# Side-chain replacements in a nanobody directed at a phosphotransferase IIB subunit

The starting design is a 120-residue nanobody (VHH) that finds no reliable placement on its target, the lactose/cellobiose-specific IIB subunit of a phosphotransferase system from Actinomycetota. All structures, and the effect of every replacement, are inferred from computational prediction rather than measured.

Target sequence: MATISGASVKNIVVACEAGMGSSVMVAKQLAKQLKAQEVSVTHSPVNQLTETEHDLVLCHRGLGSRAKQAVPNSVVIMFDMFLGDLKIAEVVSRIKSGDDISDD

Starting design: QVQLVESGGGLVQAGGSLRLSCAASGFTVSTVVTGWYRQAPGKQRELVAAISSSGVTLYADFVEGRFTISRGNAKNTVYLQMNSLSVEDTAVYYCATMLRLGDERPRLYWGQGTQVTVSS

Residues are numbered sequentially along each chain, without an antibody numbering scheme. Each design is made from and compared with the working design, the best found up to that point.

## 1. V56L

V56L lengthens a CDR2 valine whose partners are unknown, since the starting placement is uncertain. The replacement is predicted to destabilize the complex, and valine stays. The nanobody still has no settled position, so contacts cannot explain the result.

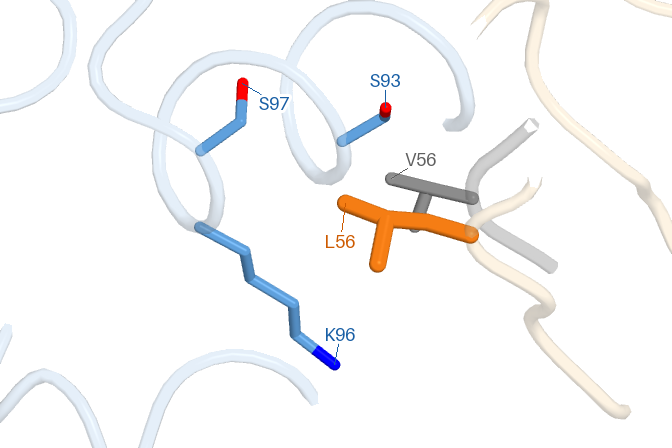
V56L near target S93, K96 and S97, with the old side chain gray, the new one orange and target residues blue. These views use one predicted model apiece and draw its polar contacts as dashes; the discussion ignores those that don't recur across predictions.

## 2. S54N

Also in CDR2, S54N exchanges a serine with no assignable contacts for asparagine. This is predicted to stabilize the complex and becomes the working design. N54 hydrogen-bonds to target S97. Its amide reaches farther than a serine hydroxyl, which may help locate the loop against the target helix.

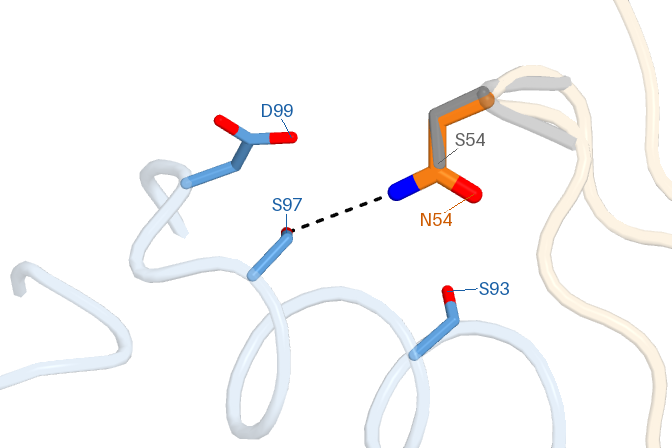
S54N with target S93, S97 and D99.

## 3. G35T

G35 in CDR1 lightly brushes target L86, and G35T gives it a small, branched side chain. Strong destabilization of the complex is predicted, so glycine is kept. The nanobody loses its defined placement, perhaps because even threonine takes up room needed by target L86.

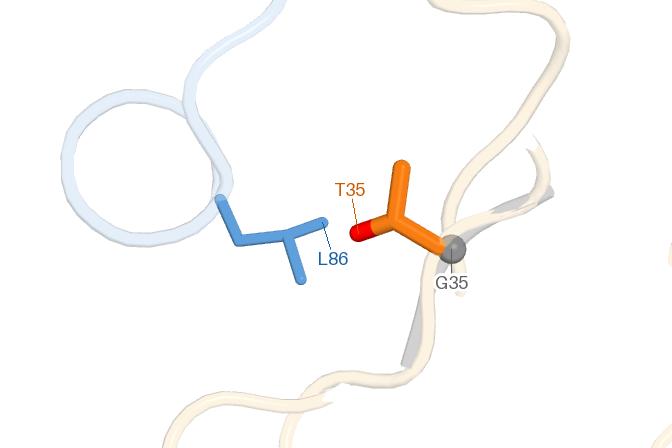
G35T laid onto the earlier design's pose, beside target L86.

## 4. G35W

G35W puts tryptophan in place of the same glycine, at the edge of target L86. It too is predicted to destabilize the complex severely and is discarded. No dependable arrangement emerges. An indole ring can pack well against leucine, but there is probably no space for one here.

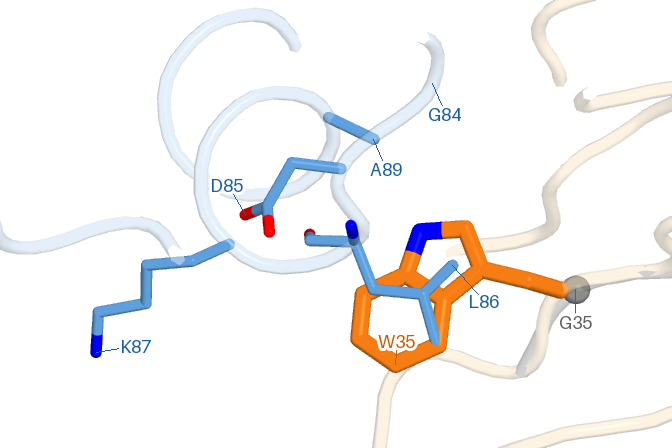
G35W superimposed on the earlier design's pose, with target G84, D85, L86, K87 and A89.

## 5. S52K

S52 in CDR2 hydrogen-bonds to target S93, and S52K substitutes a long, positively charged lysine. The prediction is a greatly destabilized complex, and serine remains. With the placement now uncertain, no lysine contacts can be assigned. Its amine likely overshoots a partner that the short hydroxyl reaches easily.

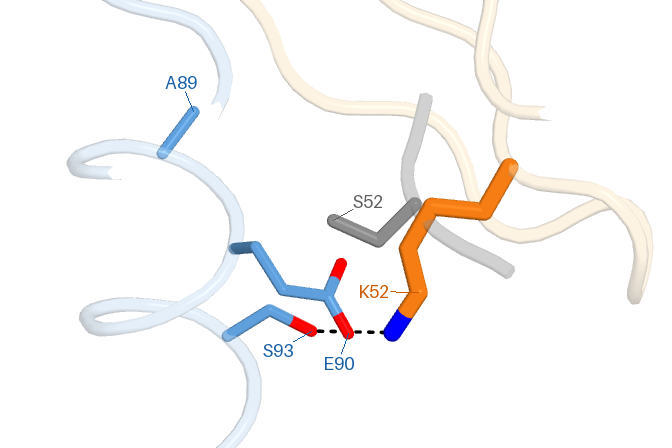
S52K with target A89, E90 and S93.

## 6. G35M

G35M brings flexible, unbranched methionine to the glycine that grazes target L86. This design is predicted to destabilize the complex sharply and is set aside. It has no reliable placement. Three differently shaped side chains fare alike, suggesting that the position needs either glycine's small size or its backbone freedom.

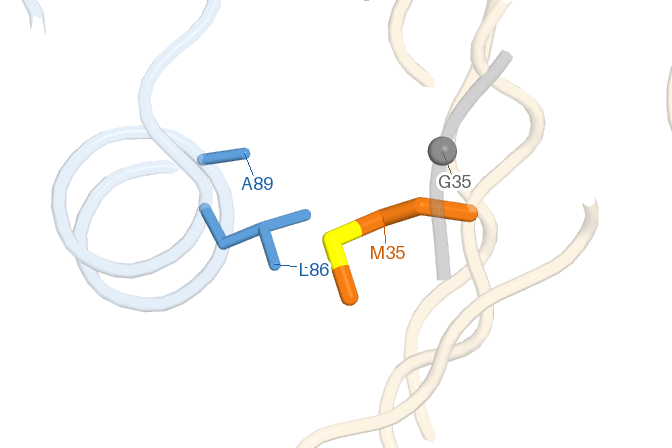
G35M with target L86 and A89.

## 7. A96Y

At the base of CDR3, A96 also makes marginal contact with target L86. A96Y enlarges it to tyrosine, which is predicted to destabilize the complex heavily, so alanine is retained. The orientation of the nanobody becomes unclear. The ring may crowd the interface or the nanobody's own neighboring side chains.

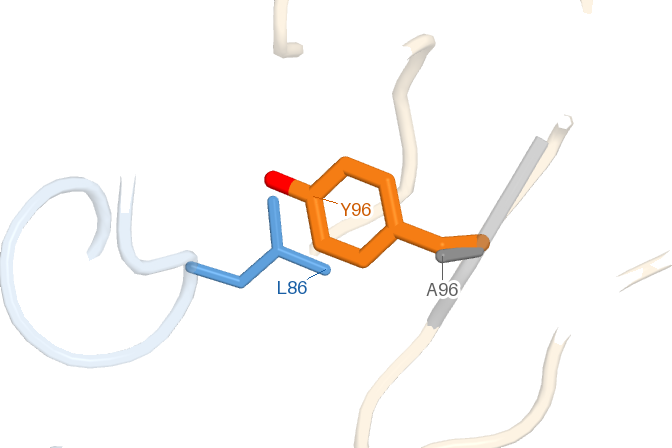
A96Y laid onto the earlier design's pose, next to target L86.

## 8. S52Y

S52Y replaces the serine bonded to target S93 with tyrosine, which also carries a hydroxyl. The complex is predicted to be strongly destabilized, and the working design stands. No trustworthy contacts remain. A hydroxyl alone seems insufficient, presumably because the rigid ring adds bulk and holds it too far from the backbone.

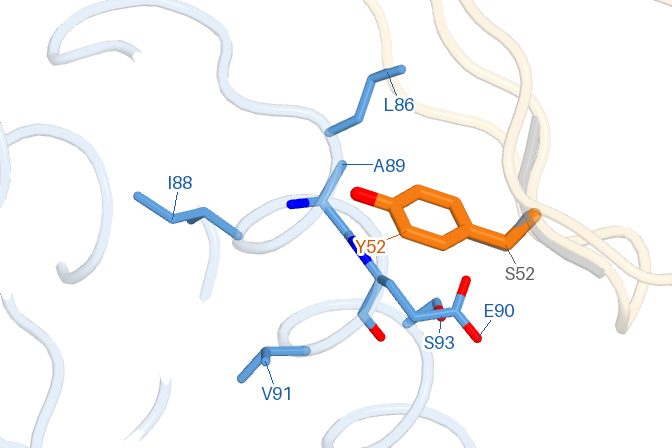
S52Y superimposed on the earlier design's pose, with target residues including L86, A89, E90 and S93.

## 9. V33A

V33 in CDR1 rests against target L86, and V33A trims it to a methyl group. Trimming is predicted to destabilize the complex greatly, and valine is kept. The nanobody no longer settles in a defined position, probably for lack of hydrophobic packing. Target L86 thus appears to need close cover as well as room.

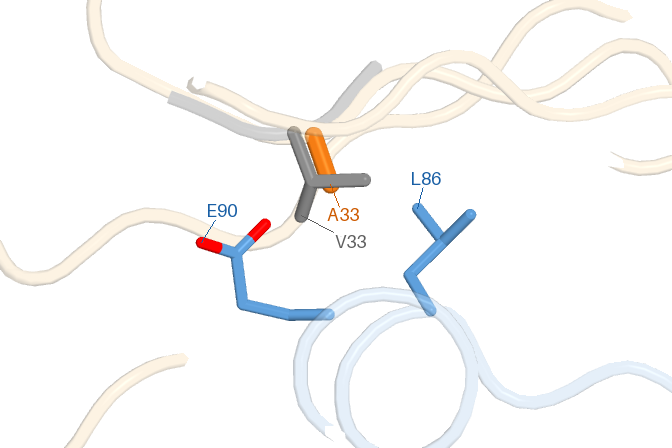
V33A with target L86 and E90.

## 10. E104R

E104R reverses the charge of a CDR3 glutamate that has no persistent contact with the target. Predicted stability is essentially unchanged, and the replacement is not carried forward. Arginine finds no steady partner either, while nanobody P106 loses its packing against target D104. Position 104 of the nanobody probably faces solvent, and the lost contact seems to matter little.

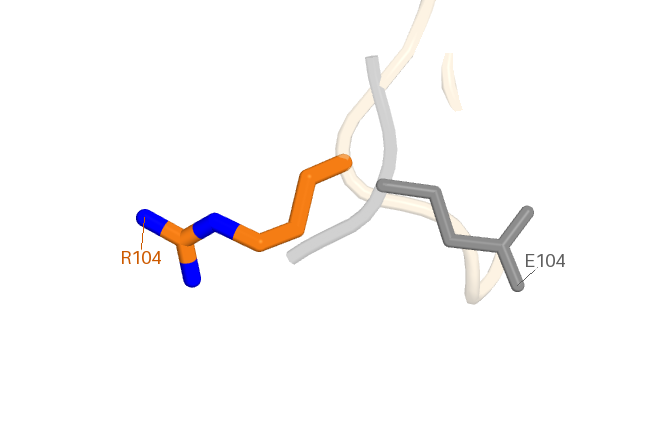
E104R, with no target residue close enough to be drawn.

## 11. M98F

M98 in CDR3 only skims target D80 and L86, and M98F exchanges its flexible chain for an aromatic ring. The replacement is predicted to stabilize the complex substantially, joining S54N in the working design.

F98 packs against target K87, a residue whose long hydrocarbon stem suits a flat ring. Contacts also appear in the nanobody framework: Y37 hydrogen-bonds to the backbone of target L86, and Q44 and E46 lie against target L83. The gain may therefore come from better seating of the whole face as well as from the ring itself.

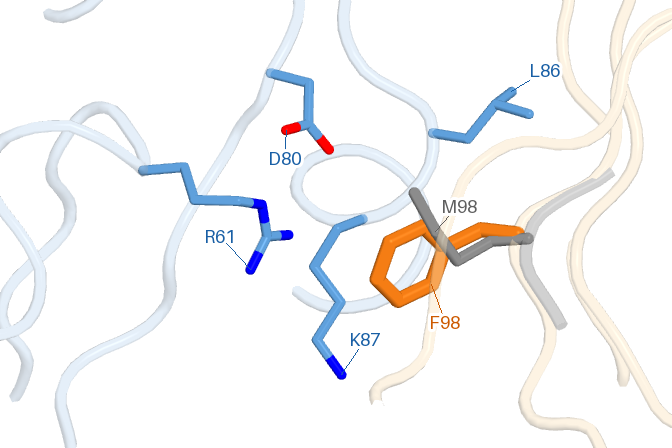
M98F with target R61, D80, L86 and K87.

## 12. A50I

A50 in CDR2 is just within reach of target L86 and A89, and A50I adds branched hydrophobic bulk there. A large destabilization of the complex is predicted, so alanine stays. The defined placement is lost. Although isoleucine matches these nonpolar partners chemically, it likely exceeds the available space.

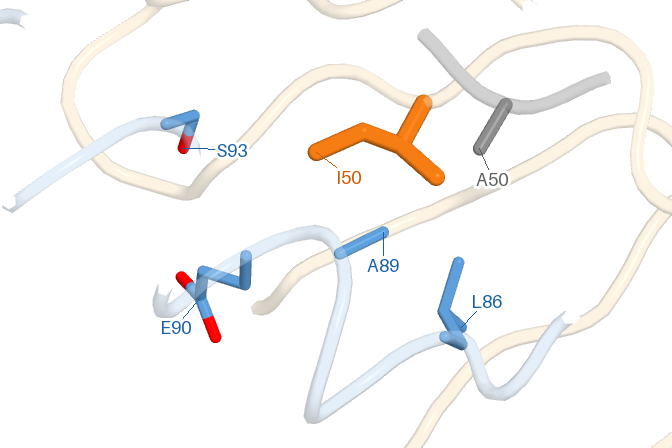
A50I with target L86, A89, E90 and S93.

## 13. S52D

S52D swaps the hydroxyl that bonds to target S93 for a compact carboxylate. It is predicted to destabilize the complex severely and is dropped. The nanobody cannot be placed with confidence. Aspartate is short, but it cannot donate a side-chain hydrogen bond, and its charge may be unwelcome near target E90.

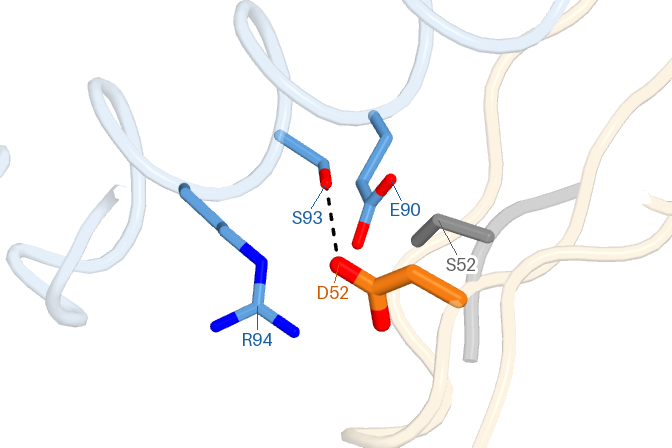
S52D with target E90, S93 and R94.

## 14. S52E

S52E puts the longer acid, glutamate, in place of the serine paired with target S93. Again the complex is predicted to be greatly destabilized, and serine is retained. The placement is unresolved. Since basic, aromatic and acidic replacements all fare badly, serine's size and hydrogen-bond geometry offer a better explanation than charge alone.

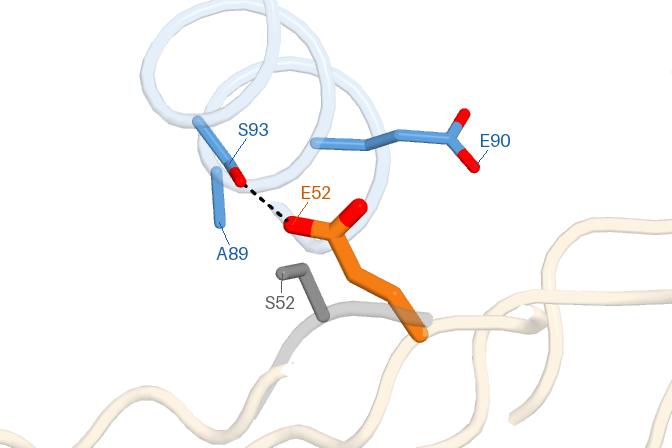
S52E with target A89, E90 and S93.

## 15. L108P

L108 in CDR3 nestles against target D80, M81 and L86, and L108P converts it to proline. This is predicted to destabilize the complex strongly, leaving the working design as it is. No clear binding arrangement survives. Proline shortens the hydrophobic reach and restricts the backbone, and either effect could be responsible.

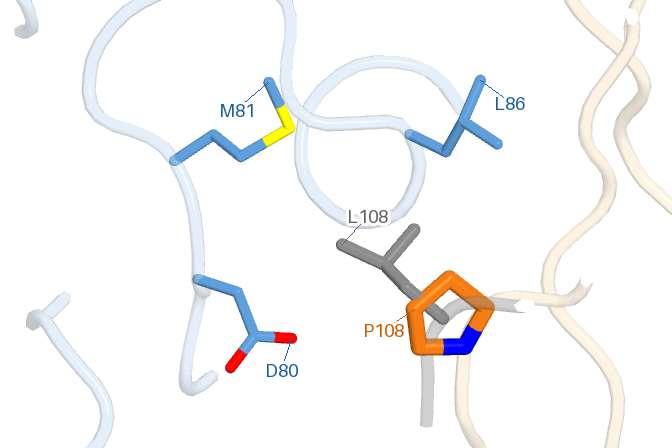
L108P with target D80, M81 and L86.

## 16. V56I

In the working design, V56 of CDR2 lies against target S93, and V56I extends it by one carbon. The replacement is predicted to stabilize the complex and is adopted. I56 keeps the contact with target S93 and also reaches target K96.

Isoleucine preserves valine's branching next to the backbone, which may let it add surface without disturbing the fit. Leucine lacks that branching, but V56L is made in the starting design, so the two outcomes do not isolate an effect of shape.

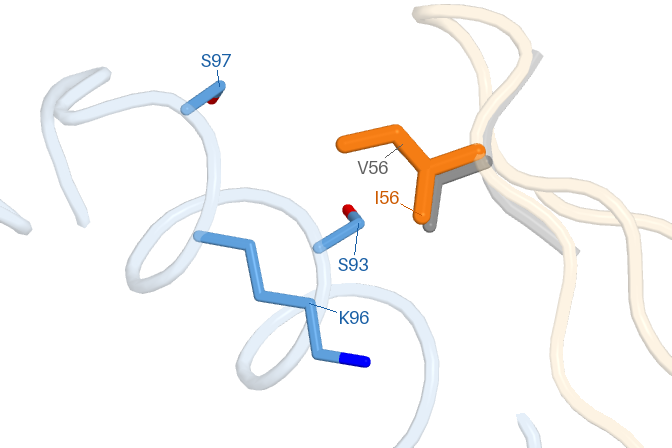
V56I with target S93, K96 and S97.

## The final design and what the target favors

The best design overall is S54N/V56I/M98F. Its predicted complex is far more favorable than that of the starting design, and its interface is modelled with confidence.

Final design: QVQLVESGGGLVQAGGSLRLSCAASGFTVSTVVTGWYRQAPGKQRELVAAISSNGITLYADFVEGRFTISRGNAKNTVYLQMNSLSVEDTAVYYCATFLRLGDERPRLYWGQGTQVTVSS

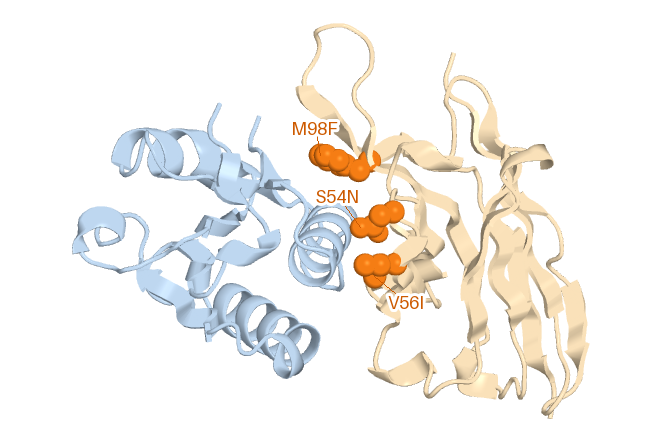
The whole final complex, with the target pale blue, the nanobody pale orange and side chains that differ from the start as orange spheres.

The predictions favor a binder that closely surrounds target L86 and the loop before it. Nanobody V33, Y37 and L108 supply hydrophobic packing on that leucine, while aromatic F98 covers target K87. The framework takes a considerable share: Y37 and W110 meet target M81, Q44 and E46 meet target L83, and Y37 and the L47 backbone hydrogen-bond to the target's main chain.

Along the adjoining target helix, the predictions favor compact polar residues beside a branched hydrophobic one. Nanobody S52 and S53 hydrogen-bond to target S93 and E90, respectively, and I56 spans target S93 and K96. Asparagine is preferred to serine at nanobody position 54, although its bond to target S97 is not evident in the final model. Salt bridges join nanobody D61 to target K32 and nanobody R100 to target D104, but no replacement tests them or the framework contacts directly.

The changes to avoid, according to the predictions, are added bulk at nanobody G35, A50 and A96, larger or charged residues at S52, and loss of packing through alanine at V33 or proline at L108. This target appears to reward added contact at nanobody positions 54, 56 and 98, provided the small residues facing its L86 stay small.